Interviewer: What is the target, and where does the binder sit on it?

Designer: It is a DUF3558 domain-containing protein from Saccharopolyspora. The site consists mostly of loops and is rich in acidic residues, and a 65-residue minibinder lays two helices against it. Everything said here about structures and binding outcomes comes from computed predictions rather than measurements.

Interviewer: The target sequence is: MTRFGAARLGLVGLAVAASLAACGQGEQVASPKDPSNESPCDLVPSQTIHELGFHEAGEETTDGCTWKSAGGGVELAVGVEPERSVQDFRDEAAKYSDFGELTVGEHPAVRANSGDPKADGKCELVVAANAEQAVSAKAKIPSGATADPCALAQRALDAAVPSWPAAE

The starting binder is: NLLAEIAETEYYVDMYKRIIRYIRNNDDGGVSKKEKFKALRHAIRMAGKYRYRLRLLKEELAAAQ

The predicted pose of the binder on its target:
């Protein structure tokens, strides 16, 4: 009887200590990814691009890759952030009138916009590939449409994150 | 030693940061768009790899102190 009680108290104590240590480390990415081995147009799986309604080839730019719908009303741009991590976006949160925390592909992410995504029909999401590298997705839809540009960006990145190689 | 590795890694982070900024802000005459994009991808990849390595080295240093 007493042995079981003491063992349970000891296990609870250890679990509490482990939880505190995890909280004290700051942001961690449990399965860090290296997105920079791929062409920007390969950051999102081609099947996902087709399921999202993009049937034309993506166009590489200095900012990444851009897909456009056949009518040109819907756009998706995805790229590795050249200089900023997700933490850098958080440190600049005051610059964004629309800023929030979320999880994308089981990775930490932020929404960071200078306007109202629903009203503007534009949304940027930025997901942590690892603690120092981020990938942005910028979705644009016609502003009068019922579709949610943030949902489009999130669907793209939810599929993209697990497709990236593991970081060292 | 660990401090030397950190200093070397910081040098490469800064070097690729400057390369990225140069490529994005300048028209390099005699270089095709394809070559420009390839160079930019490489610089972004290298900058990211060195930033991540730098973070790991700094975490190791903190754990040693």
């Amino acid at each position: 009887m007493t042995r079981f009680g003491a063992a349970r108290l000891g296990l609870v104590g250890l679990a509490v200590a482990a939880s505190l240590a995890a909280c004290g480390q700051g942001e961690q990415v449990a399965s860090p990814k290296d997105p920079s081995n791929e062409s920007p147009c390969d950051l999102v799986p081609s099947q996902t691009i087709h399921e999202l309604g993009f049937h034309e080839a993506g166009e590489e730019t200095t900012d990444g890759c851009t897909w456009k719908s056949a009518g040109g009303g819907v756009e998706l741009a995805v790229g590795v952030e050249p200089e900023r991590s997700v933490q850098d976006f958080r440190d600049e949160a005051a610059k964004y009138s629309d800023f929030g925390e979320l999880t994308v592909g089981e990775h930490p992410a932020v929404r960071a916009n200078s306007g109202d995504p629903k009203a503007d029909g534009k949304c940027e999401l930025v997901v942590a590939a690892n603690a120092e590298q981020a990938v942005s997705a910028k979705a644009k839809i016609p502003s009068g449409a019922t579709a949610d540009p943030c949902a489009l960006a999130q669907r793209a990145l939810d599929a993209a994150v697990p497709s990236w190689p593991a970081a060292e | 030693n660990l401090l030397a590795e950190i200093a070397e890694t910081e040098y490469y982070v800064d070097m690729y940061k400057r390369i990225i900024r140069y490529i994005r802000n300048n028209d390099d005459g005699g270089v095709s768009k394809k070559e420009k994009f390839k160079a930019l991808r490489h610089a972004i990849r290298m900058a990211g790899k060195y930033r991540y390595r730098l973070r790991l080295l700094k975490e190791e240093l903190a754990a040693a102190q």

How do they meet?

Designer: On the binder's first helix, I20 rests on target P82, while R21 and R24 form salt bridges with target E83 and D63. On the second, F37, L40 and R41 cover the target's E60 to T62 loop, and I44 lies against target V80 and P82. Farther along, R45 and K49 reach target N37 and D34, and R51, Y52 and R55 meet the target stretch from N130 to E132.

Interviewer: Take R45N/R51Y. Binder R45 touches target S36 and hydrogen-bonds to N37, and binder R51 bonds to the backbone of target E132. Does predicted binding match, exceed or fall short of the start?

Designer: It falls far short, and the binder cannot be placed reliably. Removing two positive hydrogen-bond donors probably costs a lot on an acidic surface, though their separate effects are unknown. The start remains the running best.

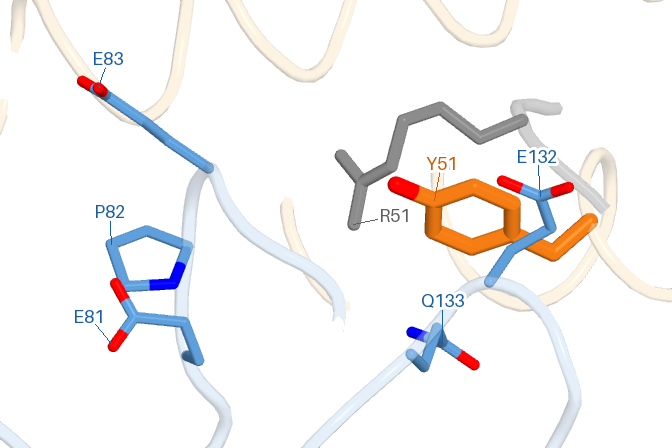
R51Y near target E81, P82, E83, E132 and Q133, with the old side chain gray, the new one orange and target residues blue. Throughout, dashed lines are the polar contacts of just the one model drawn; the description keeps to bonds found in a majority of the models.

Interviewer: Is R24K/L40N predicted to improve on the running best? R24 pairs with target D63, and L40 leans on target T62.

Designer: Yes, it is an improvement and becomes the running best. K24 keeps the salt bridge, while N40 still touches target T62 and adds a hydrogen bond to its backbone. That bond may help, but so may the lysine, since the two arrive together.

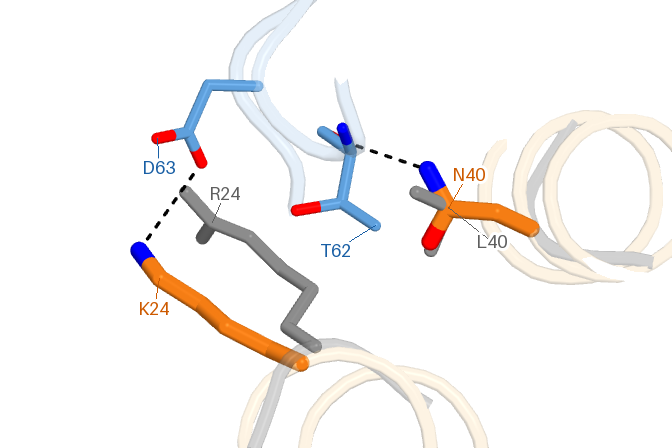
R24K/L40N beside target T62 and D63, with the old binder laid onto the new pose.

Interviewer: K17, on the first helix, lies against target E83. Does K17Y leave predicted affinity intact?

Designer: No, predicted affinity drops sharply, and no dependable binding arrangement emerges. A flexible positive side chain probably suits that glutamate better than a bulky neutral ring.

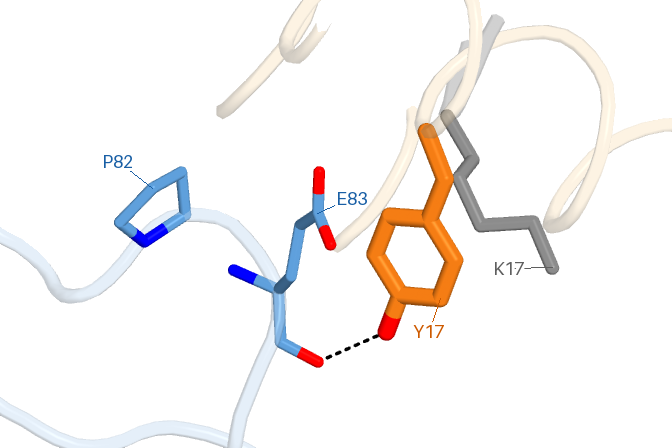
K17Y near target P82 and E83.

Interviewer: In the same helix, I23 grazes target T62 and K24 pairs with target D63. How does I23S/K24N compare with the running best?

Designer: Its modelled binding falls far short, and its placement is uncertain. Asparagine cannot keep the salt bridge, and serine may weaken the binder's own hydrophobic packing. Either could be responsible.

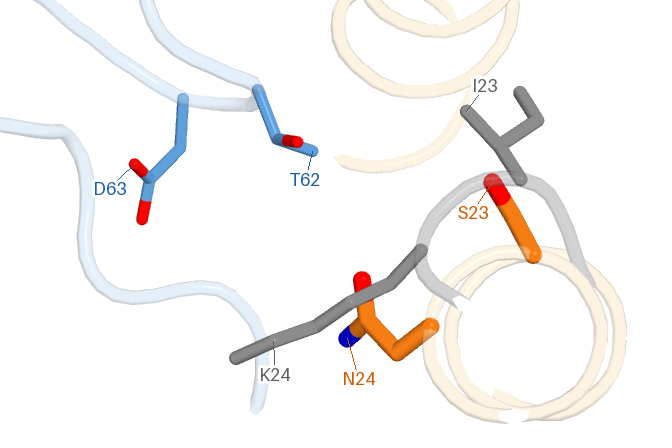
I23S/K24N beside target T62 and D63.

Interviewer: Binder E59, late in the second helix, has no consistent partner on the target. Is E59I a predicted improvement?

Designer: No, it is roughly equal and is not kept. Isoleucine finds no lasting contact either, which probably explains the indifference.

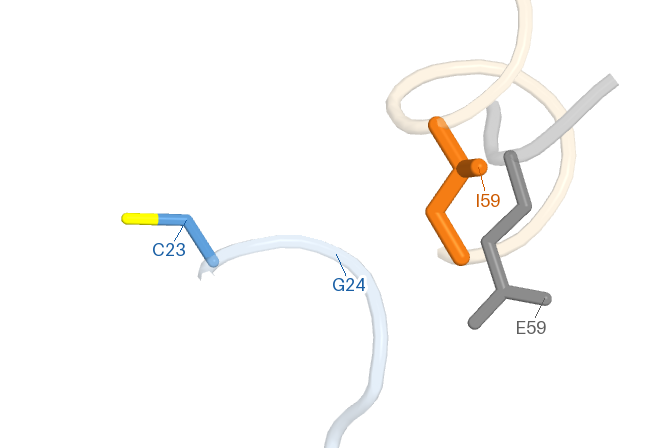
Binder substitution E59I near target C23 and G24.

Interviewer: I20 rests on target P82. Is expected affinity intact with I20F?

Designer: No, expected affinity falls steeply, and the binder has no clear position. Both side chains are hydrophobic, so shape is the likely problem: the ring may not fit where isoleucine meets the proline.

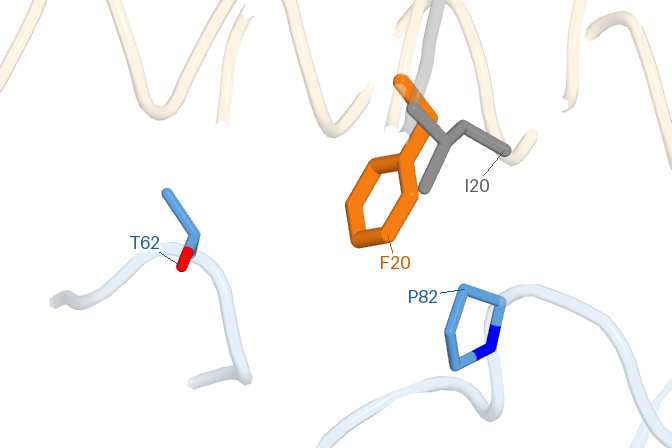
I20F near target T62 and P82, with the variant laid onto the earlier design's pose.

Interviewer: R21 forms a salt bridge with target E83, and F37 spreads over target E60, T61 and T62. Where does R21A/F37K stand against the running best?

Designer: Far below it in predicted binding, with no trustworthy complex. It removes a charge pair from one helix and an aromatic surface from the other, and this design alone cannot divide the blame.

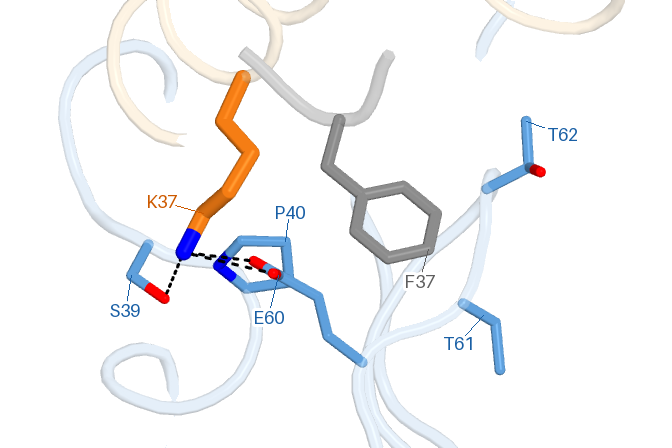
F37K near target S39, P40, E60, T61 and T62.

Interviewer: Consider N40T/G48Q/Y52W/R55I, all on the second helix. N40 bonds to target T62, G48 brushes target Q133, Y52 touches target E132, and R55 meets target A131 and E132. Is it predicted to be better?

Designer: No, it is a large step backward. The binder's placement is too uncertain for contacts to explain why, although losing a positive charge beside target E132 is one possibility.

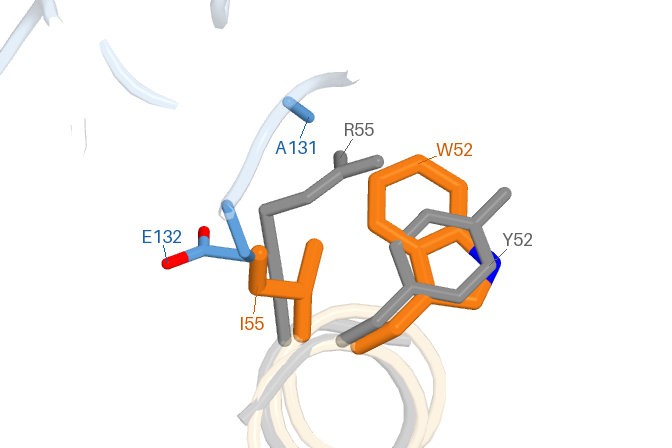
Y52W/R55I near target A131 and E132, with the variant laid onto the earlier design's pose.

Interviewer: F37R alone replaces the ring lying across target E60, T61 and T62. Does computed affinity hold?

Designer: No, computed affinity drops greatly, and no convincing complex forms. Both designs with a positive residue here fare badly despite the nearby glutamate, which suggests that this loop wants a broad nonpolar face against it.

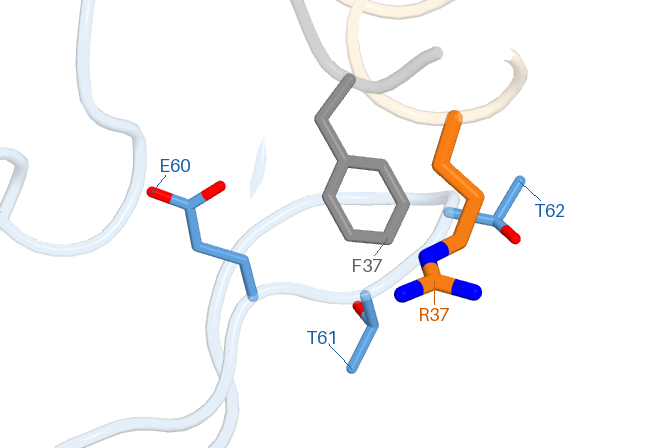
F37R beside target E60, T61 and T62.

Interviewer: R21Q changes only the arginine paired with target E83. Does it retain, exceed or fall short of the running best's predicted binding?

Designer: It falls short. Q21 has no stable contact, and the binder shifts. Binder R45 picks up target E38 and binder Y52 picks up target N130 and A167, but I20, K24 and F37 lose their respective contacts with target P82, D63 and E60. The R21 salt bridge seems to keep other contacts in register.

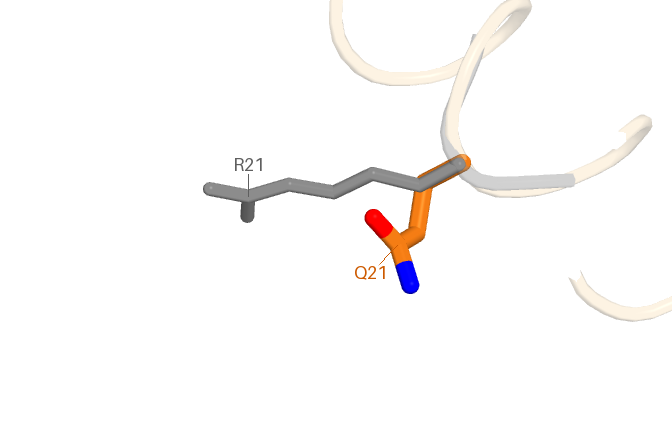
R21Q, with the old binder laid onto the new pose and no target residue close enough to draw.

Interviewer: Binder Y52 sits against target E132. Is Y52K predicted to be an improvement?

Designer: Yes, a large one, and it joins R24K/L40N in the running best. K52 still touches target E132 and adds a hydrogen bond to the backbone of target E168. Lysine's reach and positive charge probably suit this acidic corner, and here the credit belongs to a single substitution.

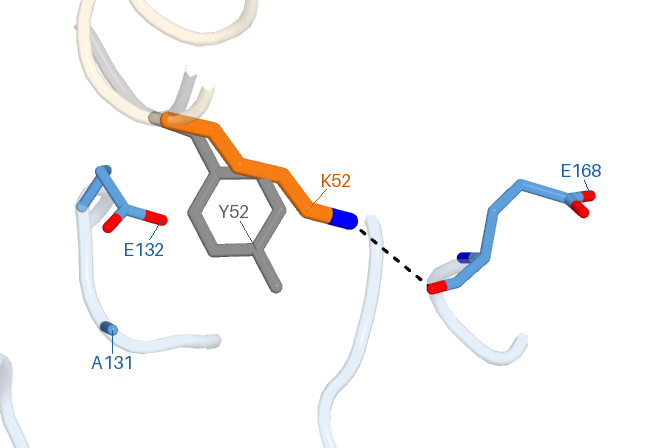
Y52K near target A131, E132 and E168.

Interviewer: Does F37L/N40A/G48L/K58R preserve predicted affinity? F37 covers target E60 to T62, N40 bonds to that loop's backbone, G48 skims target E132 and Q133, and K58 has no regular partner.

Designer: No, predicted affinity drops a long way. L37 still covers the loop, A40 touches target T62 without the hydrogen bond, and L48 meets target Q133. Binder K33 and K36 gain contacts with target E59 and T62, but I44 leaves target V80 and K52 loses its bond to target E168. Losing the ring or crowding position 48 may unsettle the fit, though neither is isolated.

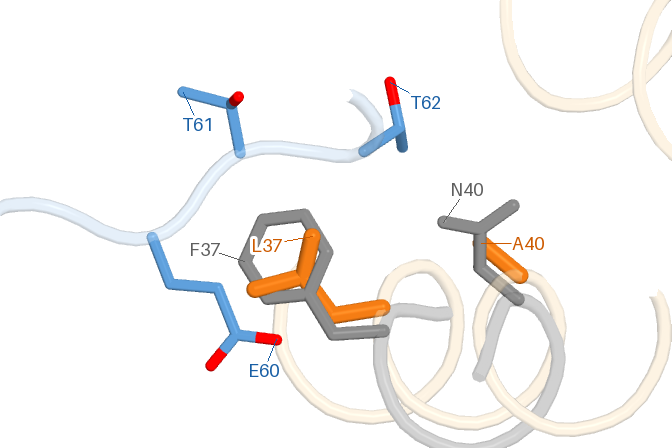
F37L/N40A beside target E60, T61 and T62.

Interviewer: A47, midway along the second helix, makes no sustained target contact. How does A47F measure up?

Designer: It retains about the same predicted binding, so the running best stands. The ring reaches target P82 and E83, but that extra contact brings no clear gain.

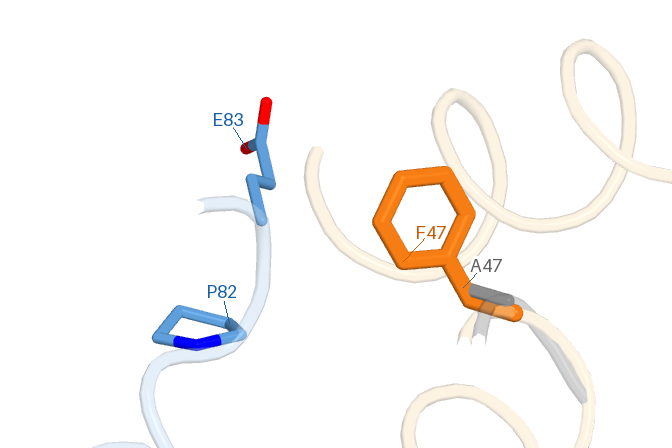
A47F near target P82 and E83.

Interviewer: What about K17R/D28L/N40L/A47F? K17 touches target E83 and N40 bonds to target T62, while A47 and the binder's loop residue D28 have no steady partners. Is it a predicted improvement?

Designer: Yes, and all four substitutions enter the running best. R17 only grazes target E83, F47 lies against that glutamate, and L28 makes no lasting contact. L40 rests on target T62 without a hydrogen bond, and binder R41 loses its contact with target P40. These contacts do not explain the gain, but they suggest that the hydrogen bond from position 40 is dispensable.

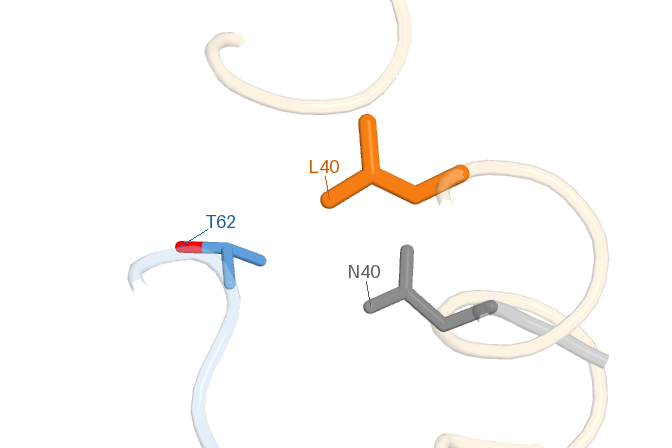
N40L beside target T62.

Interviewer: A64, near the binder's C-terminus, does not engage the target. Does A64L leave modelled affinity intact?

Designer: Yes, modelled affinity is about the same, presumably because leucine does not engage it either. The substitution is not carried forward.

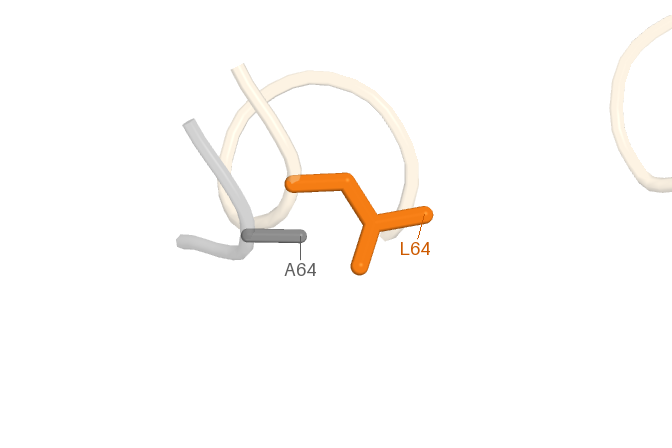
A64L, with no target residue close enough to draw.

Interviewer: Take R17K/F37V/F47H/G48A. R17 grazes target E83, F47 lies against it, F37 covers target E60 to T62, and G48 brushes target E132 and Q133. How does it compare with the running best?

Designer: Its predicted binding falls short. K17 and H47 touch target E83, V37 meets the same loop plus target P40, and A48 meets target Q133. Binder K33 and R41 even gain hydrogen bonds to the target backbone, and K36 reaches target T62. Losing F37 is a plausible cause, given the other designs that replace it, but the accompanying substitutions could contribute.

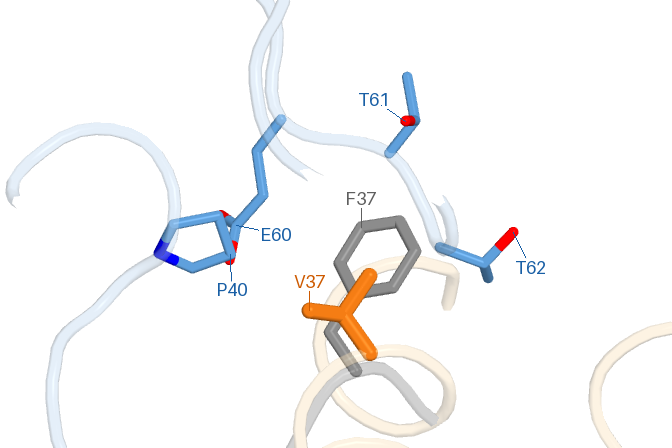
F37V near target P40, E60, T61 and T62.

Interviewer: Is G48A alone predicted to be an improvement, where the glycine lightly touches target E132 and Q133?

Designer: No, it is roughly equal, and glycine stays. A48 settles against target Q133, so there appears to be room for a methyl group. By itself it is unlikely to explain the previous design's decline.

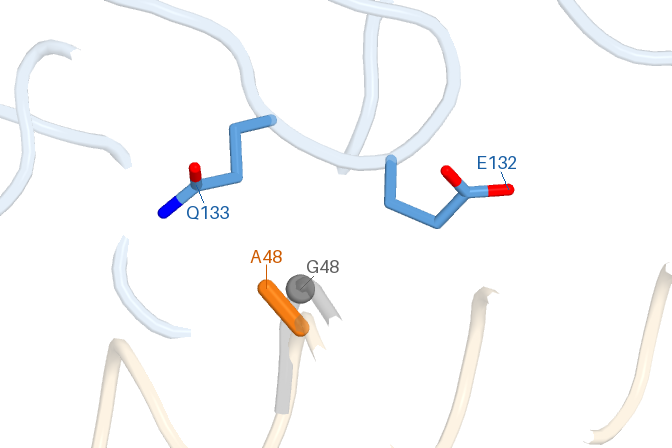
G48A beside target E132 and Q133.

Interviewer: Which design is best overall?

Designer: The one carrying K17R/R24K/D28L/A47F/Y52K, with position 40 back at its original leucine. It is predicted to bind far better than the start, and its interface is modelled with confidence.

Its sequence is: NLLAEIAETEYYVDMYRRIIRYIKNNDLGGVSKKEKFKALRHAIRMFGKYRKRLRLLKEELAAAQ

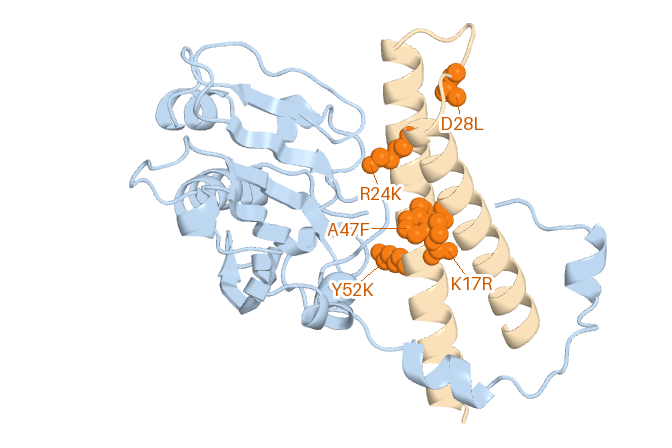
The whole final complex, with the target pale blue, the binder pale orange and the side chains that differ from the start as orange spheres.

Interviewer: What does this target want from a binder?

Designer: The predictions favor long, positive side chains facing its acidic residues. In the final complex, binder R21, K24, R41, R51 and R55 form salt bridges with target E83, D63, E60, D88 and E132, respectively, and R45 hydrogen-bonds to target N37. Single substitutions support arginine at binder position 21 and lysine over tyrosine at 17 and 52. Y52K is the clearest gain, although its bond to target E168 is not among the final contacts.

They also favor well-fitted nonpolar contacts among those charges: I20 and I44 on target P82, and F37 across target E60 to T62. The case for I44, as for R41, rests on contacts alone. Position 40 accepts leucine or asparagine, 47 alanine or phenylalanine, and 48 glycine or alanine, while the substitutions at 59 and 64 matter little.

The predictions argue against removing the arginine at 21, putting a bulky ring at 17 or 20, or placing a positive charge at 37. Smaller side chains at 37 and large ones at 48 are also suspect, though they appear only alongside other substitutions. Added contacts alone are no assurance of better predicted binding.